# Designing a minibinder for a cupin barrel protein

The target is the Cupin 2 conserved barrel domain-containing protein from Coleophoma.

Target sequence: MPTSLPQLNVHITTDSAGTSKFTSPAPVIPPSAPPNPVFQGSYVYCTPPPLSLKNDADLVYYHTAMSKAPLPSFPAAGGSVCTVLDFPPSPEGKGGMLHRTKTLDYIFILEGELELSLDSGEKRVCRKGDIVVQRSAMHAWRNVSATEGARMATVVLGAEEAVEGGVEVGK

Starting binder: VTEEEAKEDFFKFRVLAEQLHNDGPLTDKQRKLLRDMYDKVMAEVKATGGNPVLAKSAREYYETYVA

Here is the predicted structure of the unmutated complex.
């Protein structure tokens, strides 16, 4: 696995007078998330509840969200946030803390190997090409490699309720 | 306290603040909890050398989701 991860380029489509095209001739370089001890996030796209594509409503929402600080990390119920998370090599093997959000997350392992830990004590190493459907789990992610970076893409859907309890962090 | 611990406490604060705000108006109890978490993060940032990016981000989350 490479020790550095490639630059992300985001390609967004739009329509003009009934013809599909790209929103710009160059791909979007997604903005970076605030500091995190375990990973660096890149914001790809976000949508409000409810999702409407009419009159570029989602594009307007996305551009507005990206023009402000802080960038939204978690969607309200019915909304979505798409991010890519880069985990640097972890010589000490430290992962994030357990947490639960009111979200349904589709997670795709794009590079390297990442360990998903649950509050049951169960752990699984997820490898490039693996997919995780995370249903408001009390969980933590860890890069298992001391020498190689890892990358996941996530599509996080806001839910009206968590599977159990509420939002929790740091158990 | 270490800078890594400050970043962890910032993560706790931002996850909770954003999601509680998304649920509707904060109650007085929720607002106090979030303010206490924010104050802890800011104190830890100062104690660990005043990382300007972390401090700026924490203030932005507080002003957007709590204040």
């Amino acid at each position: 696995m490479p020790t550095s991860l490639p630059q992300l380029n985001v390609h967004i489509t739009t329509d003009s007078a009934g013809t599909s095209k790209f929103t710009s001739p160059a791909p979007v370089i997604p903005p970076s998330a605030p500091p995190n001890p375990v990973f660096q996030g890149s914001y790809v796209y976000c949508t409000p509840p409810p999702l409407s594509l009419k009159n570029d409503a989602d594009l307007v929402y996305y551009h507005t969200a990206m023009s402000k600080a802080p960038l939204p990390s978690f969607p309200a119920a019915g909304g979505s946030v798409c991010t890519v998370l880069d985990f640097p090599p972890s010589p000490e093997g430290k992962g994030g803390m357990l947490h639960r959000t009111k979200t349904l997350d589709y997670i795709f392992i794009l590079e390297g190997e990442l360990e998903l830990s649950l509050d049951s004590g169960e752990k699984r190493v997820c490898r490039k090409g693996d997919i995780v459907v995370q249903r408001s789990a009390m969980h933590a992610w860890r890069n298992v490699s001391a020498t190689e970076g890892a990358r996941m893409a996530t599509v996080v859907l806001g839910a009206e309720e968590a599977v159990e309890g509420g939002v929790e962090v740091g158990k | 306290v270490t800078e890594e611990e400050a970043k962890e406490d910032f993560f706790k604060f931002r996850v909770l603040a954003e999601q509680l705000h998304n649920d509707g108006p904060l109650t007085d109890k929720q607002r106090k909890l979030l303010r206490d978490m924010y104050d802890k993060v800011m104190a830890e940032v100062k104690a660990t050398g005043g990382n300007p990016v972390l401090a700026k981000s924490a203030r932005e989350y507080y002003e957007t989701y709590v204040a």

All structures and binding effects described here are predicted by computation, not measured in a laboratory.

## Around the target's F74 loop

Problem: With the starting binder as the template, what do K7M, E18Y and E60I do?

Solution: Predicted binding is much weaker, and the mutant cannot be placed reliably. In the template, K7 on helix 1 touches target P37, and E60 on helix 3 touches target A69 and P70. Binder E18 hydrogen-bonds to the backbone of target S73 and F74, an arrangement a bulky tyrosine probably cannot reproduce.

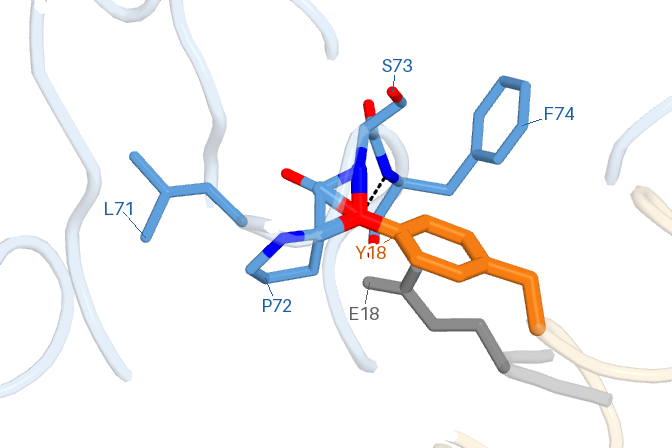
E18Y beside target L71, P72, S73 and F74, with the old side chain gray, the new one orange and target residues blue. Here and below, any dashes link polar atoms that lie close in one sampled model; the text counts only contacts that most of the models share.

Problem: How does the mutant N22Y, L54K, Y61H fare?

Solution: The modelled interface deteriorates sharply, leaving no dependable binding geometry. Binder N22 originally hydrogen-bonds to the backbone of target F74, and binder Y61 to target L71 and S73. Changing their reach may break these bonds. Binder L54 only grazes target P35.

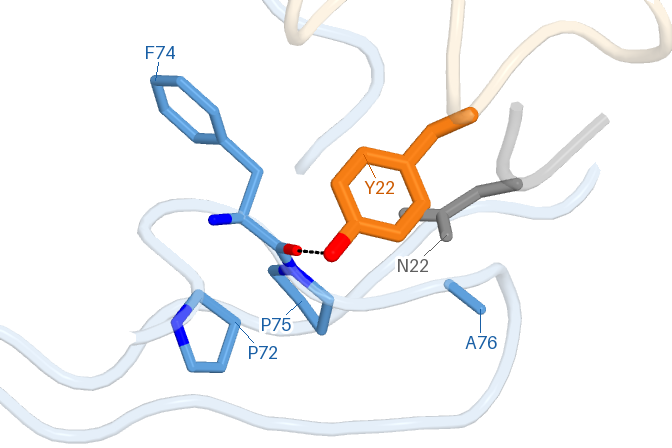
N22Y near target P72, F74, P75 and A76.

Problem: What follows from F10Y and D23T in helix 1?

Solution: Binding is predicted to be far weaker, with the binder's position uncertain. The template's F10 rests on target P34, and its D23 forms a salt bridge with target K102. Neutral threonine cannot keep that bridge, though tyrosine's added hydroxyl may also matter.

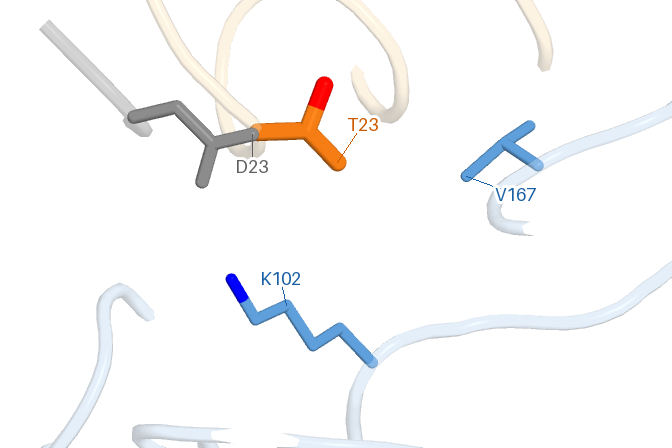
D23T with target K102 and V167.

Problem: What happens with Q19L, L54F and Y61F?

Solution: This mutant has much weaker predicted binding and no trustworthy placement. Leucine lacks the amide with which binder Q19 bonds to the backbone of target K102, and phenylalanine lacks binder Y61's hydroxyl. Lost hydrogen bonds are a plausible cause, as is added bulk at binder position 54.

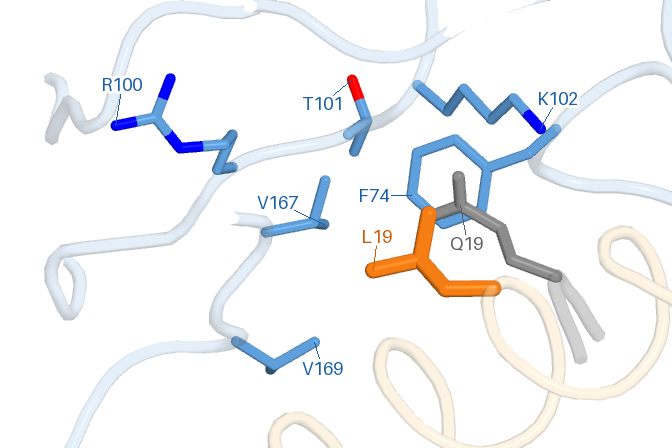
Q19L among target F74, T101, K102 and V167.

## Near target P37, M97 and P70

Problem: How do E4T, F11L and L54M affect the binder?

Solution: They weaken predicted binding greatly, and the new contacts cannot be assigned. Threonine gives up binder E4's charge pairing with target K94. Binder F11 lies against target M97, H99 and V169, a space that the smaller leucine may fill poorly.

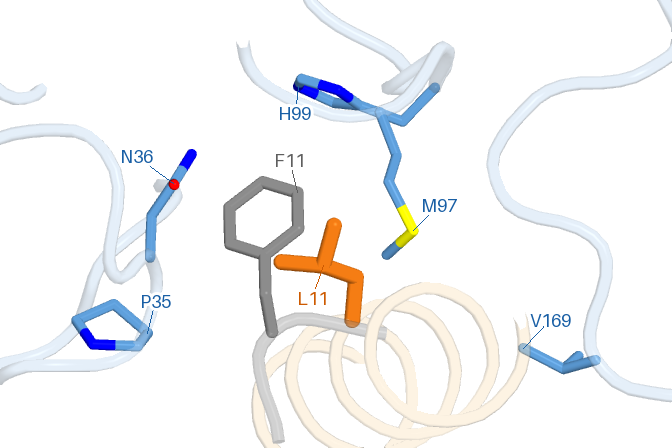
F11L facing target M97, H99 and V169.

Problem: What is the effect of K12Y, E18Q and E60Q?

Solution: Predicted binding is about the same, so the template stays. Binder Y12 keeps lysine's contacts with target M97 and V169 and adds a backbone hydrogen bond to target G170. Binder Q18 preserves the bonds to target S73 and F74, suggesting that they need no charge. Looser packing by binder Q19 and Q60, and binder Y61's lost bond to target S73, may offset the gain.

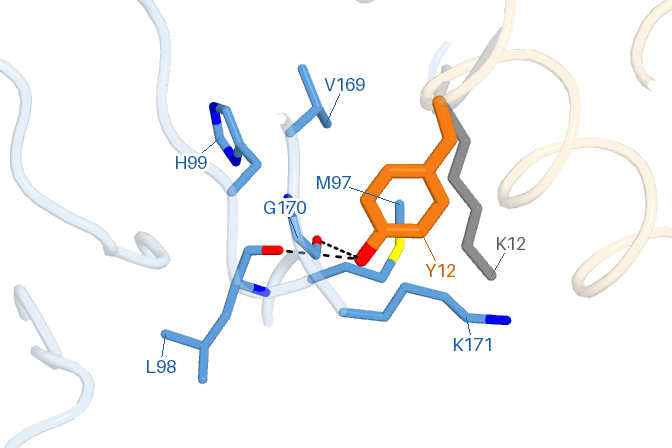
K12Y alongside target M97, V169 and G170.

Problem: How does K7R, E18F, Y65S compare with the template?

Solution: The modelled interface deteriorates severely, with no convincing docked arrangement. Phenylalanine cannot supply binder E18's hydrogen bonds, and serine is probably too small to replace binder Y65 against target P70. The effect of arginine near target P37 cannot be separated from these.

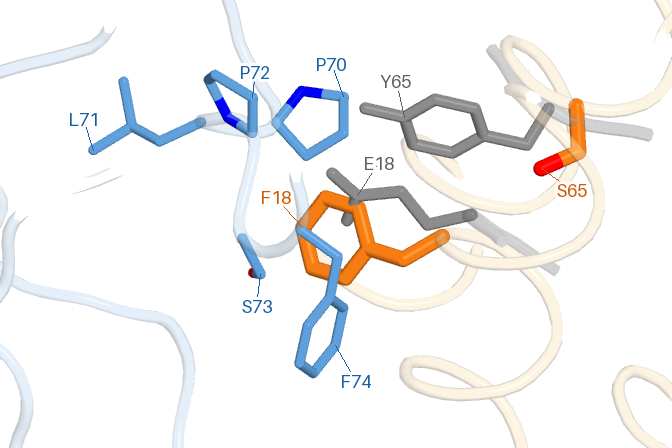
E18F and Y65S overlaid on the template's pose, near target P70, S73 and F74.

Problem: What comes of placing two tyrosines in helix 1, E8Y and K12Y?

Solution: Predicted binding is weaker, and the mutant's placement is unresolved. Binder E8's salt bridge to target K94 is forfeited and neighbouring rings might crowd each other, but neither explanation is established.

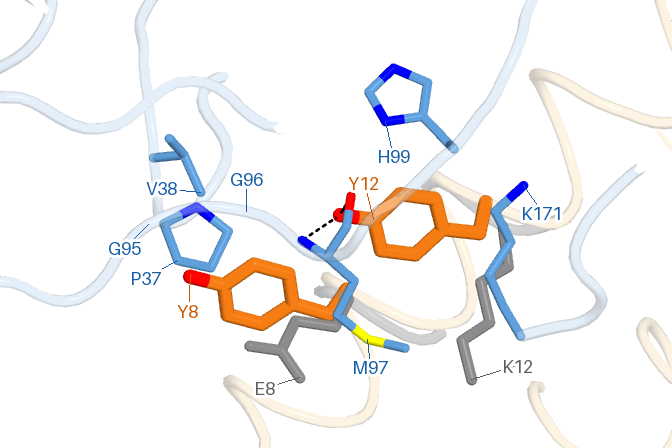
E8Y and K12Y near target P37, V38, G96 and M97.

Problem: What about E4A, E8F and E60Q?

Solution: Predicted binding is essentially unchanged, and the template is kept. The salt bridges from binder E4 and E8 to target K94 disappear, while binder F8 settles against target P37, V38 and G96. Nonpolar packing may compensate for the lost charge pairs.

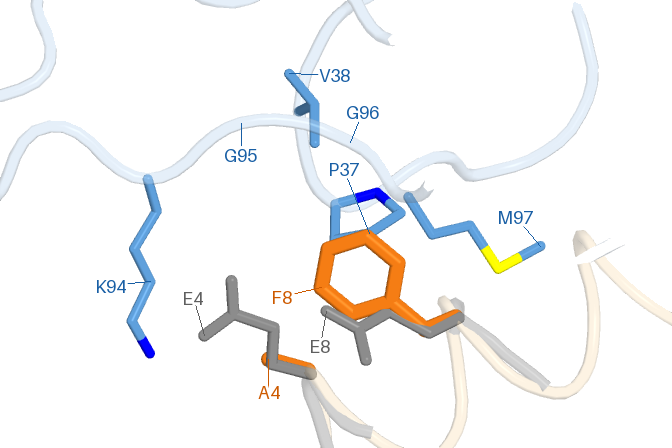
E8F and E4A with target P37, V38, K94 and G96.

Problem: How does the pair E4L and E60Q perform?

Solution: The modelled interface improves, and this mutant becomes the template. Binder L4 loses the salt bridge but still contacts target P37 and K94, whose ring and hydrocarbon stem plausibly suit leucine. Binder Q60 keeps target A69 but loosens from P70, and binder Y61 loses its bond to target S73. The contacts alone do not explain the gain or assign it to either mutation.

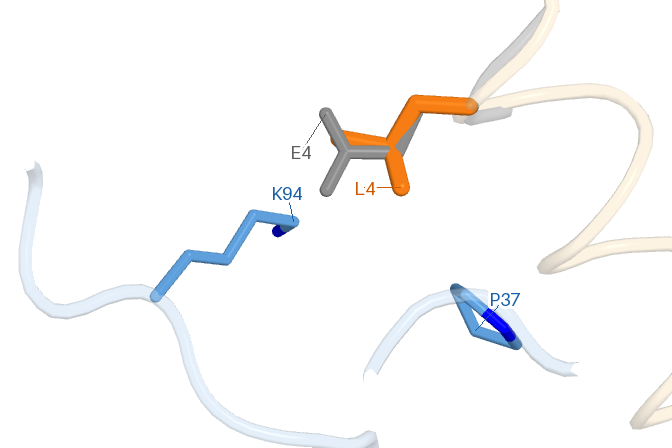
E4L beside target P37 and K94.

## Helix 3 and the middle of helix 1

Problem: On the template carrying E4L and E60Q, what do K12I, L16N and S57F do?

Solution: Binding is expected to be weaker. Binder I12 retains target M97 but loses V169, and the polar N16 loses target V167. Thinner coverage of these valines may outweigh binder F57's closer fit to target P34 and P35 and binder L20's new contact with target V169.

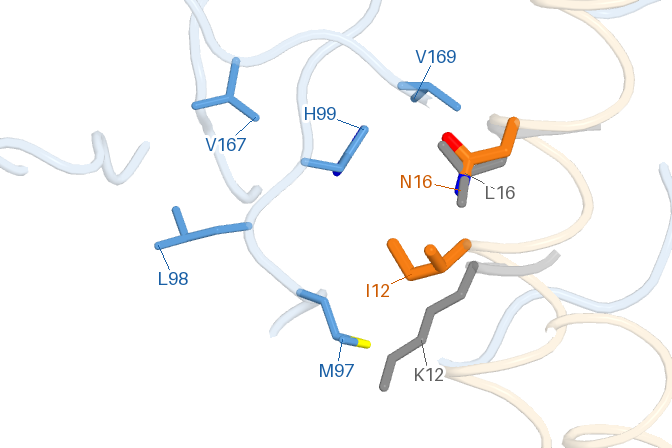
K12I and L16N near target M97, V167 and V169.

Problem: What results from S57D and T64N in helix 3?

Solution: The modelled interface deteriorates. Binder N64 trades packing against target P70 for a backbone hydrogen bond to target A69, and binder Y65 also leaves that proline. Binder position 57 remains marginal. Covering target P70 may be worth more than the new bond.

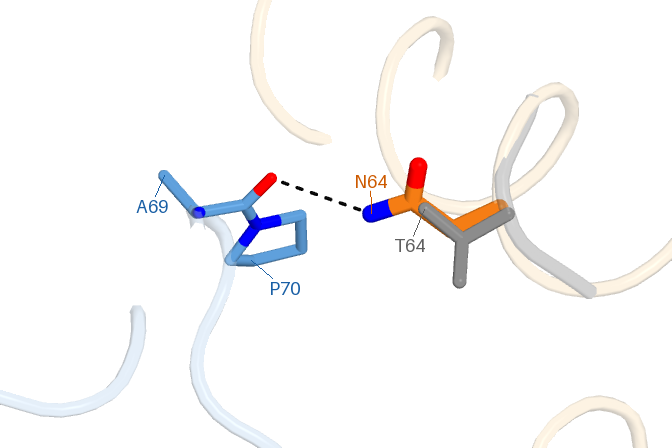
T64N next to target A69 and P70.

Problem: How do K12L, L54I and Y65L fare together?

Solution: Predicted binding is far weaker. Binder L12 and I54 maintain the earlier contacts, with L12 also reaching target G170, but binder L65 no longer holds target P70. Losing the aromatic ring against this proline is a likely cost, despite new hydrogen bonds from binder E18 and N22.

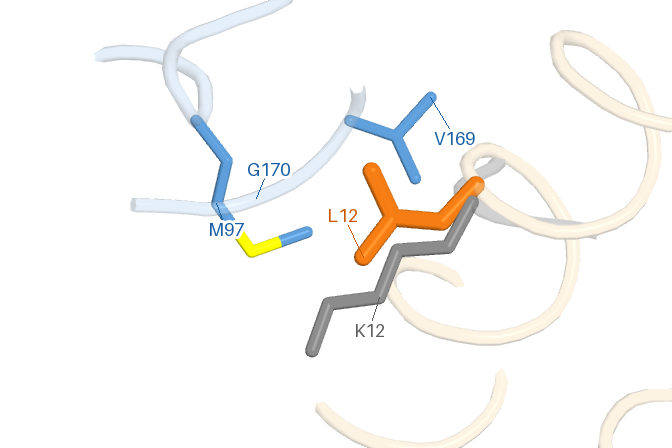
K12L with target M97, V169 and G170.

Problem: What is the outcome of K7W, K12Y and V53E?

Solution: Predicted binding is stronger, and all three mutations enter the template. Binder W7 extends lysine's contact with target P37 to N36. Binder Y12 keeps target M97 and V169, adds G170 and hydrogen-bonds to the backbone of target L98. Binder E53 gives up valine's packing on target P35, while binder F11 gains target F39. The broad rings may cover these loops better, although no mutation is isolated.

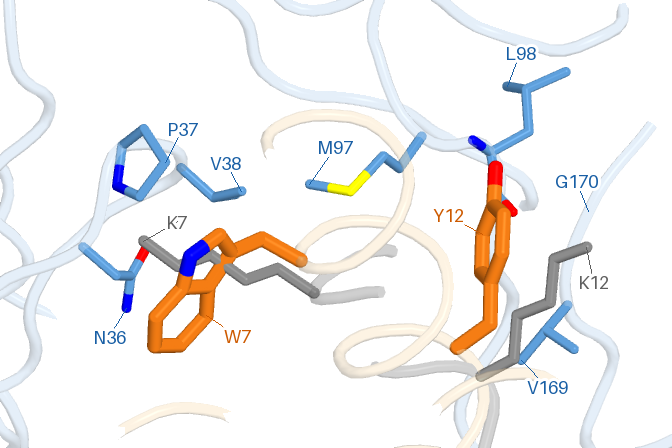
K12Y and K7W among target N36, P37, M97, L98 and G170.

Problem: Starting from this template, what do E18F and Q60L do?

Solution: The modelled interface deteriorates markedly. Binder F18 still touches target F74 but loses glutamate's backbone hydrogen bonds, and helix 1 sheds contacts with target M97, V167 and V169. Binder L60 fits closer to target A69 and P70, apparently without compensating.

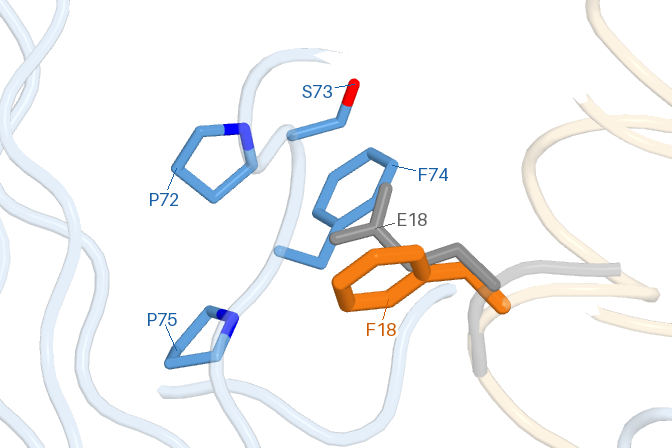
E18F beside target P72, S73, F74 and P75.

Problem: How does the binder respond to E8Q, Y12I and Q60R?

Solution: Its predicted binding becomes much weaker. Binder Q8 swaps the salt bridge to target K94 for a backbone bond to target G95. Binder I12 touches target M97 and H99 but loses target V169, G170 and the L98 bond. These losses probably outweigh binder R60's added packing on target A69 and P70.

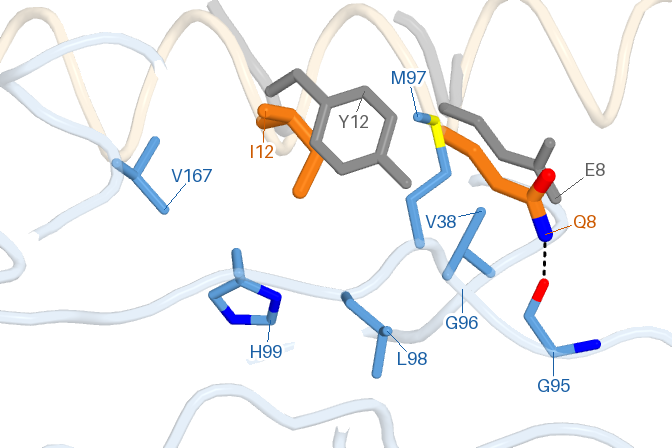
Y12I and E8Q near target G95, G96, M97, L98 and H99.

Problem: What do V15F and E53K bring?

Solution: They bring far weaker predicted binding. Binder F15 keeps target F74 and H99 but loses V169. Binder F11 also loses target H99, and binder L16 loses target V167, suggesting that the larger ring displaces its neighbours. Binder position 53 only skims the target with either charge.

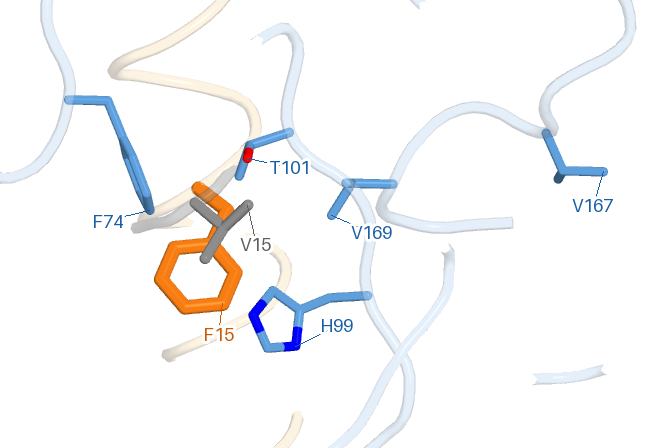
V15F among target F74, H99, T101, V167 and V169.

## The whole interface

The best design carries E4L, K7W, K12Y, V53E and E60Q. Its complex is confidently modelled, and its predicted binding is far stronger than the starting binder's.

Final sequence: VTELEAWEDFFYFRVLAEQLHNDGPLTDKQRKLLRDMYDKVMAEVKATGGNPELAKSARQYYETYVA

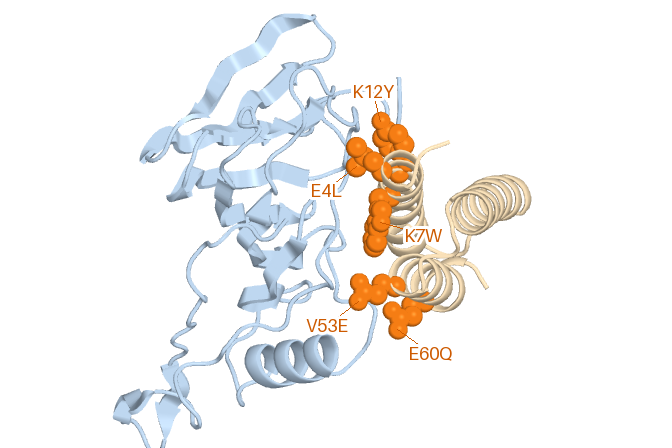
The final complex, with the target pale blue, the binder pale orange and side chains that differ from the start as orange spheres.

Because the mutations come in groups, preferences at single positions are inferences. Binder helix 1 carries most of the interface. There the predictions favor leucine at 4 and tryptophan at 7 over target P37, aromatic rings at 11 and 12 around target M97, and aliphatic side chains at 15 and 16 against target V169 and V167.

They also favor keeping the binder's polar residues R14, E18, Q19, N22 and D23 for target S73, F74 and K102, with glutamine apparently tolerated at 18. On helix 3, they favor binder Y61, T64 and Y65 gathered around target P70.

The changes to avoid, on these predictions, are aromatic rings at binder positions 15 and 18, isoleucine at 12, and smaller side chains in place of Y65.